# Side-chain preferences of a minibinder against an LprI family protein

The target was a lysozyme inhibitor LprI family protein from Methylobacterium bullatum.

Target sequence: MLSSQRFLLFLLLLLSTSSVSQAEDDPFLGGKQLSPIQFYKRCESRKMAEFERGGCYSDVVRGLTTQLKAEIAKKLVQINSIADDKPEAGILAGKENAAKWRADFLLAQKLWEDYSKRQCQNYVDYENYGGSGAYQAALGCEIRHLVARLNEVRSST

Starting minibinder sequence: NLIEDLFNADNIEEARPVLEKLAKSKSRSEKEFEEAISKFFEKFGDDFGLDEVVDIVDFFIDLFKQ

This is the structural model for those sequences.
Amino acid sequence: MLSSQRFLLFLLLLLSTSSVSQAEDDPFLGGKQLSPIQFYKRCESRKMAEFERGGCYSDVVRGLTTQLKAEIAKKLVQINSIADDKPEAGILAGKENAAKWRADFLLAQKLWEDYSKRQCQNYVDYENYGGSGAYQAALGCEIRHLVARLNEVRSST
Amino acid sequence: NLIEDLFNADNIEEARPVLEKLAKSKSRSEKEFEEAISKFFEKFGDDFGLDEVVDIVDFFIDLFKQ
Repeated sequence: MLSSQRFLLFLLLLLSTSSVSQAEDDPFLGGKQLSPIQFYKRCESRKMAEFERGGCYSDVVRGLTTQLKAEIAKKLVQINSIADDKPEAGILAGKENAAKWRADFLLAQKLWEDYSKRQCQNYVDYENYGGSGAYQAALGCEIRHLVARLNEVRSST
Repeated sequence: NLIEDLFNADNIEEARPVLEKLAKSKSRSEKEFEEAISKFFEKFGDDFGLDEVVDIVDFFIDLFKQ
């Protein structure tokens, strides 16, 4: 039995990417993962004046949000395409399975939207005690959640 | 070409008929249809909530399958 070797193999993958790499493969999601750090660094550049940082973070949130909608649209097309596949090719094919997948995907997306909105607003309202950096902290929270959701929704290429 | 026209559209009124033409052409590459829909929302998605994204995608899927 080699359960320790599976853990060691995962550790070796982490070690092989432990250099200064900013994007790492995820063996369970099938591709390189975006990191919120790269977006934070964009807005924390020394070339950016303090009064510009809030707008920068807002622009990042807006860009990530439209990218997520684009990926949701692609996923819906992908889900619809299995409706035309023969069920014999896979248990999750055919119109009924496509409809179930679509419903579950959209429910998960709605729950994620509600969760992330509540989490980021509560972070600002209570965890920062309403301080002057509260809105930037909320935007940082939104970026973190958007990046994680993007990584989940994007189909492997 | 139609994909270039979509990239060059400045507003939804210009983009919509281009995307409709792409969907109706019955592209043999479903990947081209996916990329066109993706590009549309990358440019214009700011105006749409999730329910609107779903409705728009369903409309174009119906066109693509006709």

All structures and effects on binding described here were predicted by computation, not measured in a laboratory.

## Binder helix 3 and the surface around target Ala70

When E35D and G45F were applied to helix 3 of the starting design, predicted binding weakened sharply. Binder position 35 made no steady contact as either acid. Phe45 kept glycine's backbone hydrogen bond to target Lys69 and added packing against Lys69 and Ala70, but the binder shifted, and its Phe33, Glu34 and Ser38 left target Val77 and Lys74. The ring may have been too bulky for so close an approach.

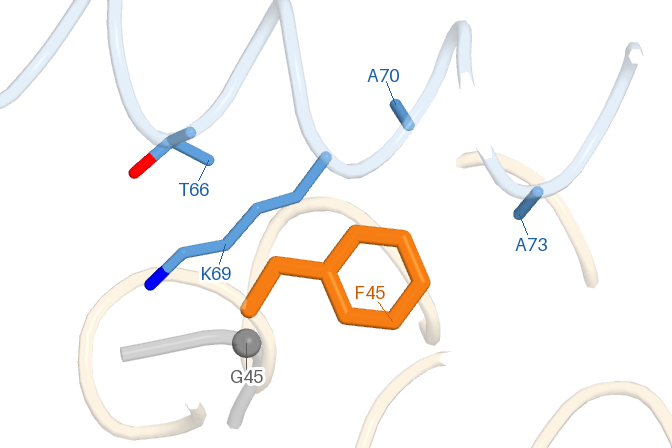
G45F near target Thr66, Lys69, Ala70 and Ala73, with the old binder laid onto the new pose, the old side chain gray, the new one orange and target residues blue. Here and below, any dashes link polar atoms that lie close in one sampled model; the description keeps to bonds found in a majority of the models.

The predicted effect of E35R, F41R and F48M was strongly unfavorable. In helix 3, Phe41 had covered target Ala70 and Ala73, a nonpolar patch ill suited to a charge. In the shifted complex, Arg41 instead met Leu15, near the target's N terminus. Binder Arg35 made no steady contact, while Met48, in the loop after helix 3, preserved the backbone bond to target Lys69.

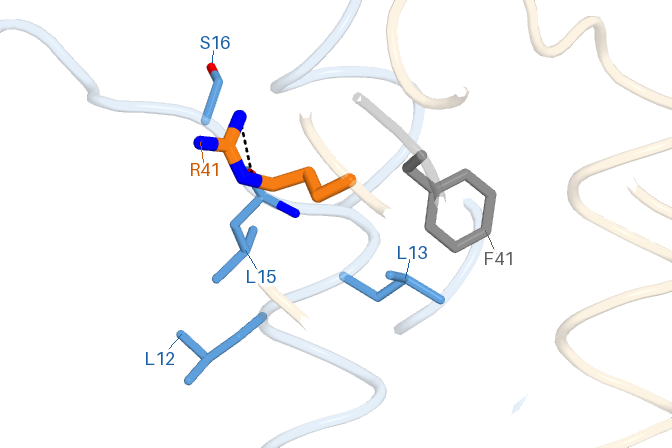
F41R near target Leu12, Leu13, Leu15 and Ser16, with the old binder laid onto the new pose.

The model indicated that F41D, D51Q and V57M greatly weakened the interface. It could not place this variant reliably. The mutations removed the ring over the target's alanines and, in helix 4, both Asp51's salt bridge to target Lys110 and Val57's compact fit against target Ala73 and Leu76. Any of these could have contributed.

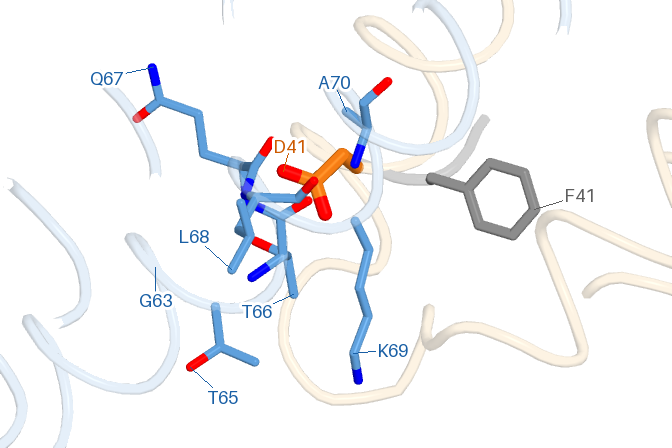
F41D near target Gly63 and Thr65 through Ala70, with the variant laid onto the earlier design's pose.

## Binder position 38 and its neighbors

The variant with S38K and V54I showed a gain in predicted affinity and became the parent. In helix 3, Ser38 had touched only target Lys74. The longer Lys38 also lay against Ala70 and Glu71 and formed a salt bridge with the latter, though its charge sat close to Lys74. In helix 4, Ile54 kept valine's contact with target Leu106. Wider coverage by position 38 was a plausible cause, but neither mutation was tested alone.

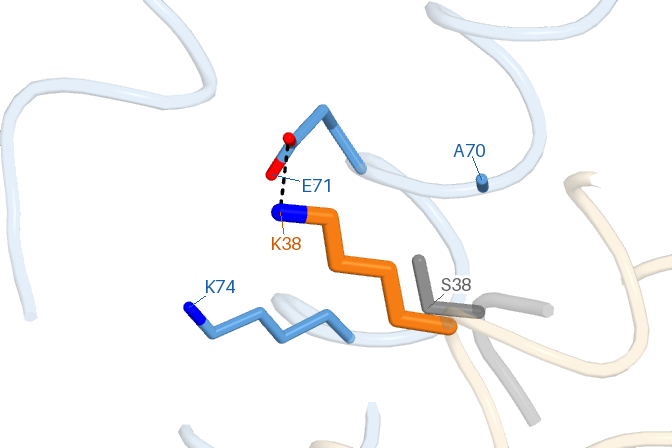
S38K with target Ala70, Glu71 and Lys74.

Following E34M, K38M and V53F, predicted affinity fell far below that of the parent. No dependable binding arrangement emerged. The methionines replaced Glu34, which had rested on target Val77 and Gln78, and the salt-bridging Lys38. In helix 4, Phe53 put a large ring where valine had fitted against target Lys69, possibly crowding it.

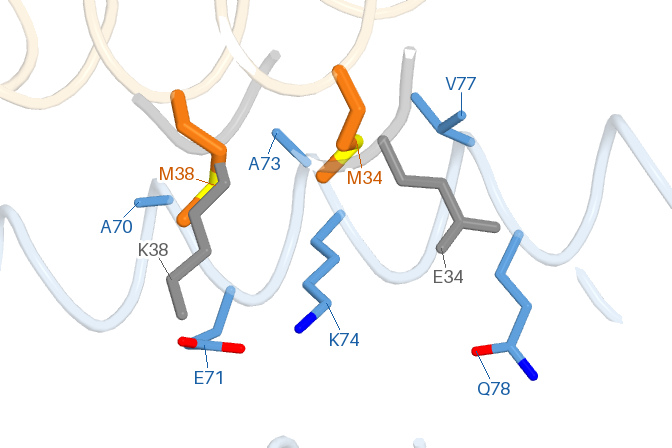
K38M and E34M with target Ala70, Glu71, Ala73, Lys74, Val77 and Gln78.

When K38L, L50M and K65N were applied, predicted binding strengthened, and this variant became the parent. Leu38 covered the same target residues as lysine, giving up the salt bridge but also the like charge beside Lys74. In helix 4, Met50 added target Lys69 to leucine's contact with Ile72. Asn65 hydrogen-bonded to target Asn80, which Lys65 had only grazed in the previous parent. The credit could not be divided, but a charge at position 38 appeared dispensable.

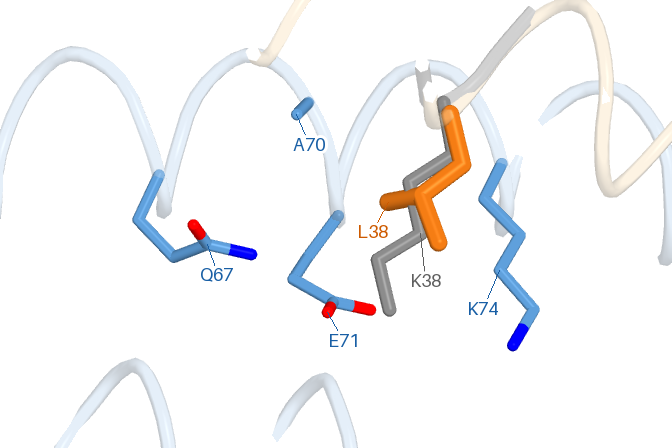
K38L with target Gln67, Ala70, Glu71 and Lys74.

The computed effect of F41Y and D58N on binding was markedly unfavorable. Tyr41 still covered target Ala70 and Ala73, but brought a hydroxyl to a nonpolar site. In helix 4, Asp58 had formed a salt bridge with target Arg102, whereas Asn58 only brushed that region. Binder Glu34 and Glu42 also lost hydrogen bonds to target Gln78 and Gln67. The hydroxyl, the exchange of a salt bridge for almost no contact, or both may have been responsible.

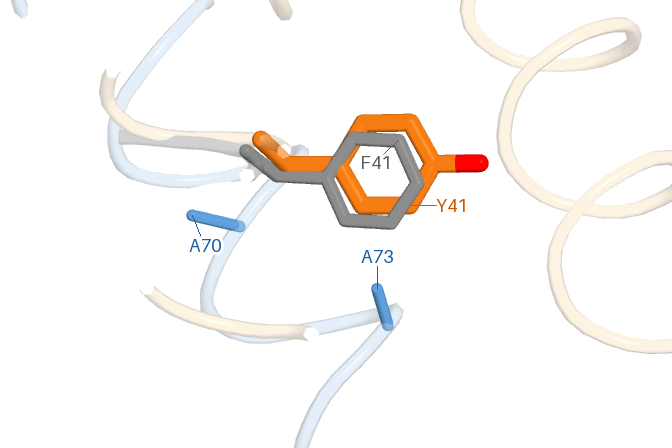
F41Y with target Ala70 and Ala73.

According to the model, L38F and G45D severely weakened the interface. The binder had no reliable placement. Phe38 demanded more room than leucine against target Ala70, Glu71 and Lys74, and Asp45 added a side chain where the binder's backbone met target Lys69. As with G45F, the result suggested that space at position 45 was limited.

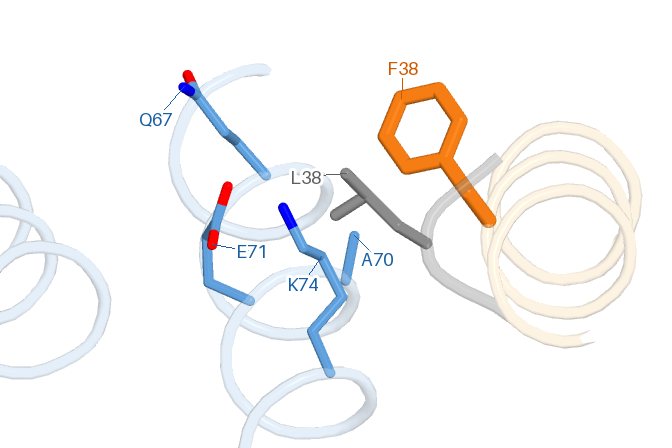
L38F with target Gln67, Ala70, Glu71 and Lys74.

## Binder helix 4 and the polar rim

The variant with E42N, V53A and I61D suffered a large loss of predicted affinity. In helix 3, Asn42 kept contact with target Ala70 but lost glutamate's hydrogen bond and packing with Gln67. In helix 4, Ala53 no longer reached target Lys69. Asp61 hydrogen-bonded to target Asn80 but gave up isoleucine's contact with Val77. The new polar bond apparently could not repay the lost packing.

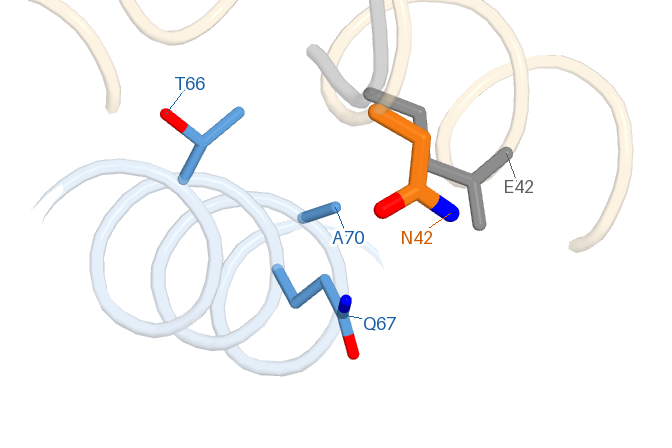
E42N with target Thr66, Gln67 and Ala70.

After E30K, V53G and I54L, predicted affinity decreased steeply relative to the parent. In helix 3, Lys30 turned a like-charge encounter with target Asp84 into a salt bridge and bonded to the backbone of Asn80 and Ser81. However, the binder shifted. Gly53 lost target Lys69, and Leu54 kept target Leu106 but traded Leu76 for Ile72 and Gln109. Glycine may also have destabilized helix 4, and any benefit from Lys30 was masked.

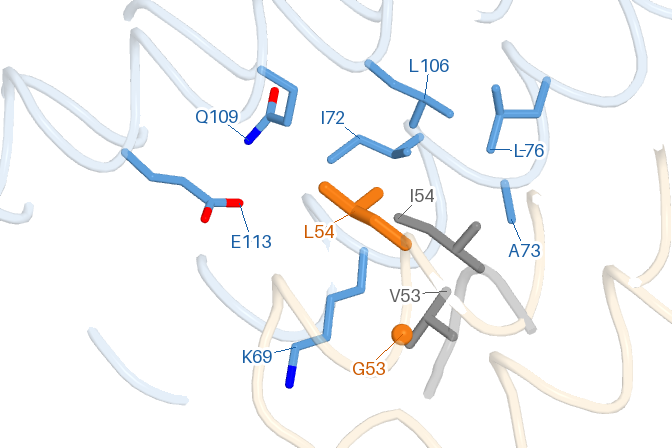
I54L and V53G with target Lys69, Ile72, Ala73, Leu76, Leu106, Gln109 and Glu113.

When E42L and D58Y were applied, predicted binding was essentially unchanged, and the parent was retained. Leu42 still lay on target Gln67 and Ala70, shedding both the hydrogen bond and the like charge near Glu71. Tyr58 replaced the salt bridge with packing against target Arg102 and Leu76. Compared with the slight contact of Asn58, this suggested that added surface could stand in for the charge pair.

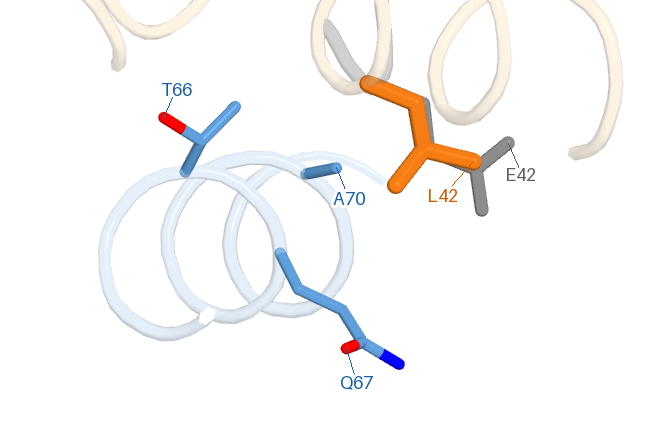
E42L with target Thr66, Gln67 and Ala70.

The predicted effect of E34A, L38N and E42Q, all in helix 3, was roughly neutral, so they were not carried forward. Ala34 kept target Val77 but lost Gln78. Asn38 covered less than leucine, yet touched target Lys74 and hydrogen-bonded to the Ala70 backbone. Gln42 retained only target Ala70. The binder's hydrogen bonds to the two target glutamines therefore seemed nonessential.

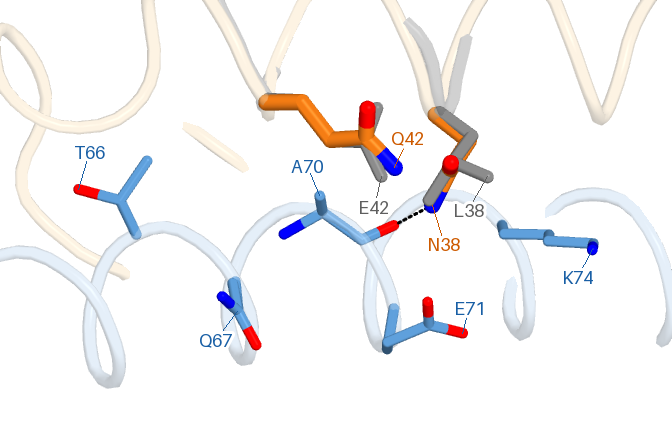
L38N and E42Q with target Thr66, Gln67, Ala70, Glu71 and Lys74.

## The surface around target Val77 and Leu76

The model indicated that F33A, E42S and I61N weakened the interface substantially. It found no convincing complex. Phe33 in helix 3 and Ile61 in helix 4 had both pressed on target Val77, so the variant stripped hydrophobic cover from that residue on two sides. This seemed a likelier cause than Ser42, since the bond from that position to target Gln67 had already been lost without evident cost.

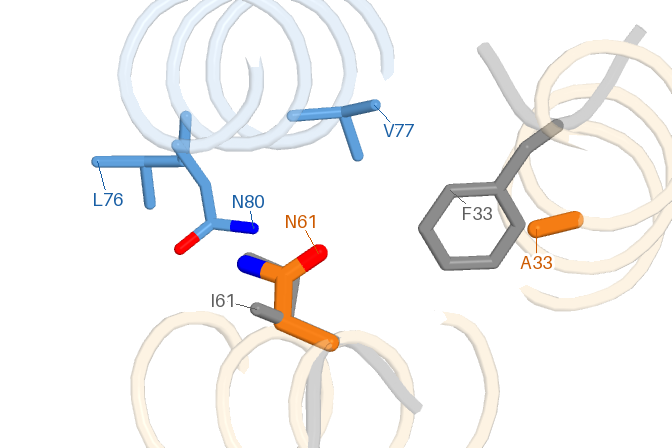
I61N and F33A with target Leu76, Val77 and Asn80.

The variant with E34K and F41L showed a large drop in predicted affinity. Lys34 lay against target Lys74 and Val77 instead of bonding to Gln78. Leu41 scarcely reached the alanines that phenylalanine had covered, and binder Phe33 and Ile37 lost their target contacts. Hydrophobicity alone seemed insufficient at position 41, although placing a lysine beside target Lys74 may also have hurt.

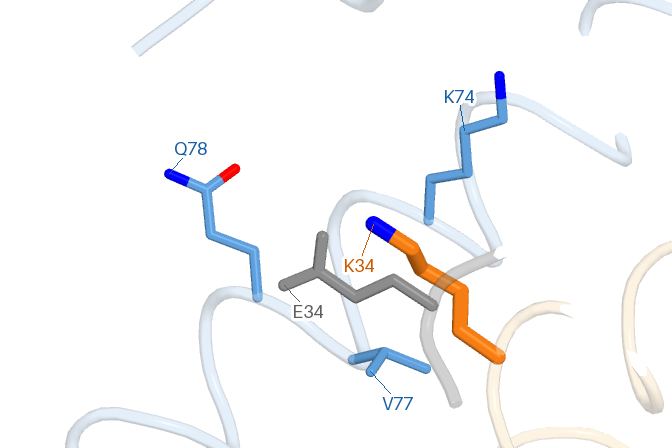
E34K with target Lys74, Val77 and Gln78.

With the parent as reference, predicted affinity following E34D, V53A and I54V decreased greatly. The variant could not be positioned with confidence. All three side chains became shorter, where Glu34 had reached target Val77 and Gln78, Val53 had met Lys69, and Ile54 had spanned Leu76 and Leu106. Valine at 54 had been accommodated in the starting design, so suspicion fell more on Ala53 and on Asp34, a poor helix former.

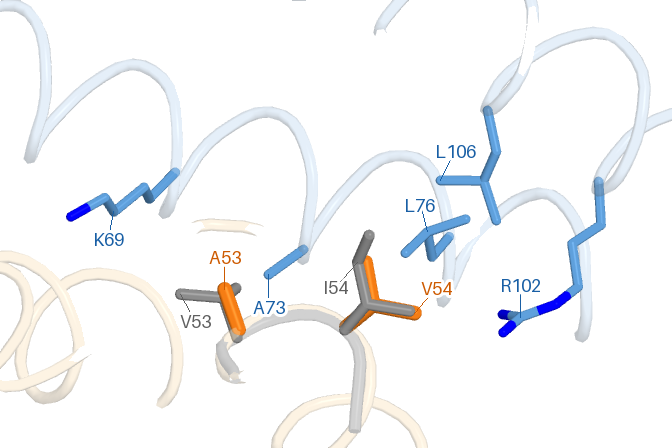
I54V and V53A with target Lys69, Ala73, Leu76, Arg102 and Leu106.

When N1S and I37V were applied, predicted binding stayed about the same, and the parent was kept. The binder's N-terminal residue made no steady contact in either form. In helix 3, Val37 touched target Ala73 and Val77 just as isoleucine had, suggesting that either branched hydrophobic side chain could serve.

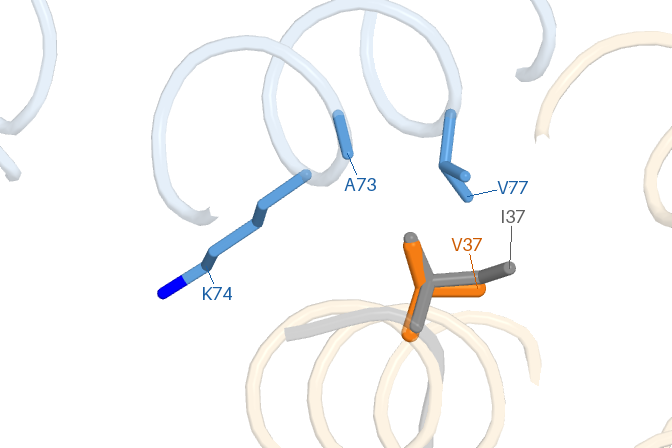
I37V with target Ala73, Lys74 and Val77.

The computed effect of I54D and N65S, both in helix 4, was strongly unfavorable for binding. Asp54 lost target Leu76 and set a carboxylate against Leu106, where shedding its water was probably costly. Ser65 did not maintain asparagine's hydrogen bond to target Asn80. Binder Glu34 also came away from target Val77 and Gln78.

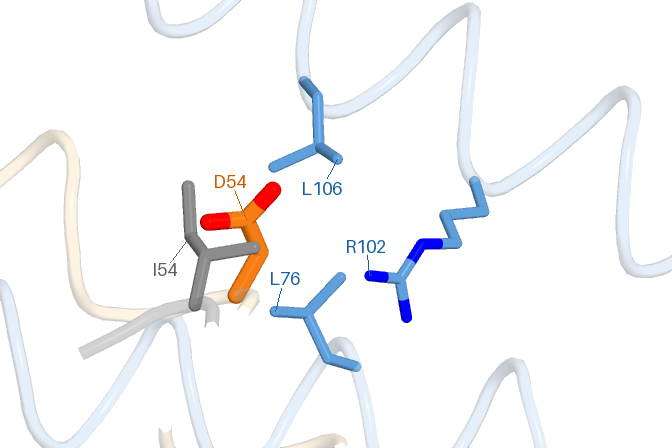
I54D with target Leu76, Arg102 and Leu106.

## Binder helix 3 and the adjoining loop

In the model, E34D, E42R and F48A greatly weakened the interface. No trustworthy complex was obtained. Asp34 shortened the side chain facing target Val77 and Gln78, and Arg42 reversed the charge near target Gln67 and Glu71. Loop residue Phe48 had bonded to target Lys69 through its backbone, which alanine could also supply in principle. Its ring may instead have supported the binder's own fold.

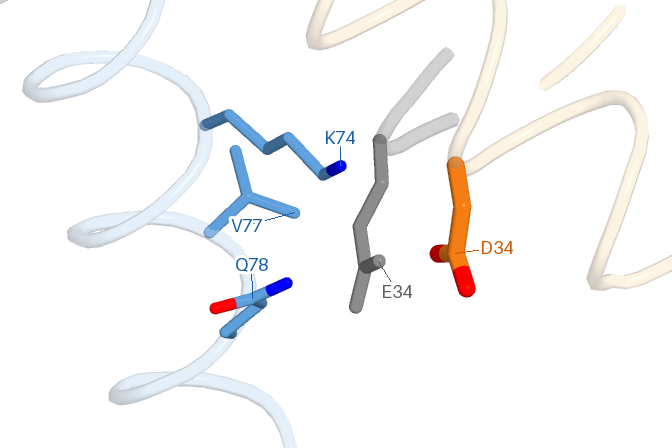
E34D near target Lys74, Val77 and Gln78, with the variant laid onto the earlier design's pose.

The variant with L38I, F48Y and N65S incurred a large loss of predicted affinity. Ile38, branched closer to the backbone than leucine, kept target Lys74 but lost Ala70 and Glu71. Tyr48 preserved the backbone bond to target Lys69, while Ser65 again lacked the bond to target Asn80. Binder Phe33 and Glu34 lost target Val77 and Gln78, respectively. The contacts did not single out one cause.

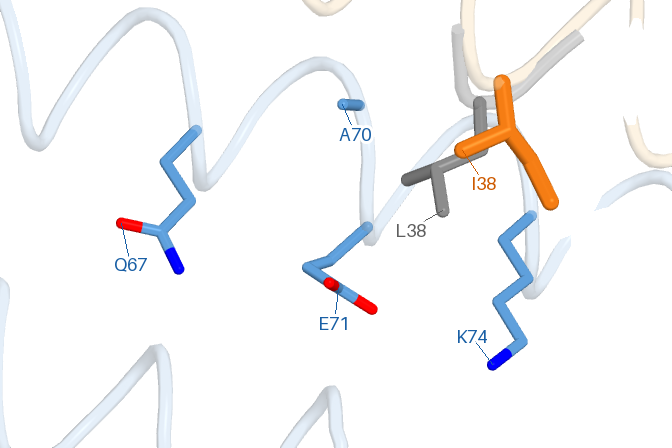
L38I with target Gln67, Ala70, Glu71 and Lys74.

## What the target wants from a binder

The best design carried S38L, L50M, V54I and K65N. It had a confidently modelled interface and was predicted to bind better than the starting design.

Final sequence: NLIEDLFNADNIEEARPVLEKLAKSKSRSEKEFEEAILKFFEKFGDDFGMDEVIDIVDFFIDLFNQ

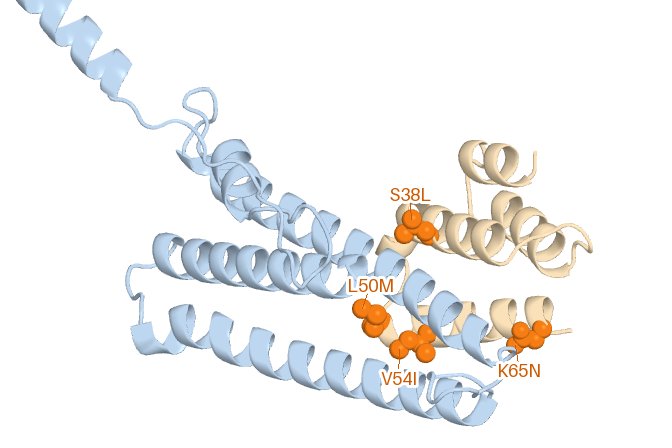
The whole final complex, with the target pale blue, the binder pale orange and the side chains that differ from the start as orange spheres.

Because mutations were always combined, preferences at single positions remained inferences. The predictions favored closely fitted hydrophobic side chains along the target helix from Lys69 to Asn80. Binder Phe41 covered target Ala70 and Ala73, and every variant that replaced it fared far worse, as did every variant that replaced Val53 beside target Lys69. Binder Phe33, Ile61 and isoleucine or valine at 37 enclosed target Val77. Binder Met50, Ile54 and Val57 extended the packing over target Ile72, Leu76 and Leu106. Binder Gly45 and Phe48, whose backbones bonded to target Lys69, were best left unchanged.

At the rim, the predictions allowed more variety. They favored leucine at binder position 38, with lysine or asparagine also workable, and asparagine at 65 to bond with target Asn80. Position 58 accepted aspartate or tyrosine against target Arg102, position 34 glutamate or alanine, and position 42 glutamate, leucine or glutamine. The predictions argued against charged or polar side chains at binder positions 41, 54 and 61, any enlargement of Gly45, either shrinking or enlarging Val53, and trading central packing for a new hydrogen bond or salt bridge.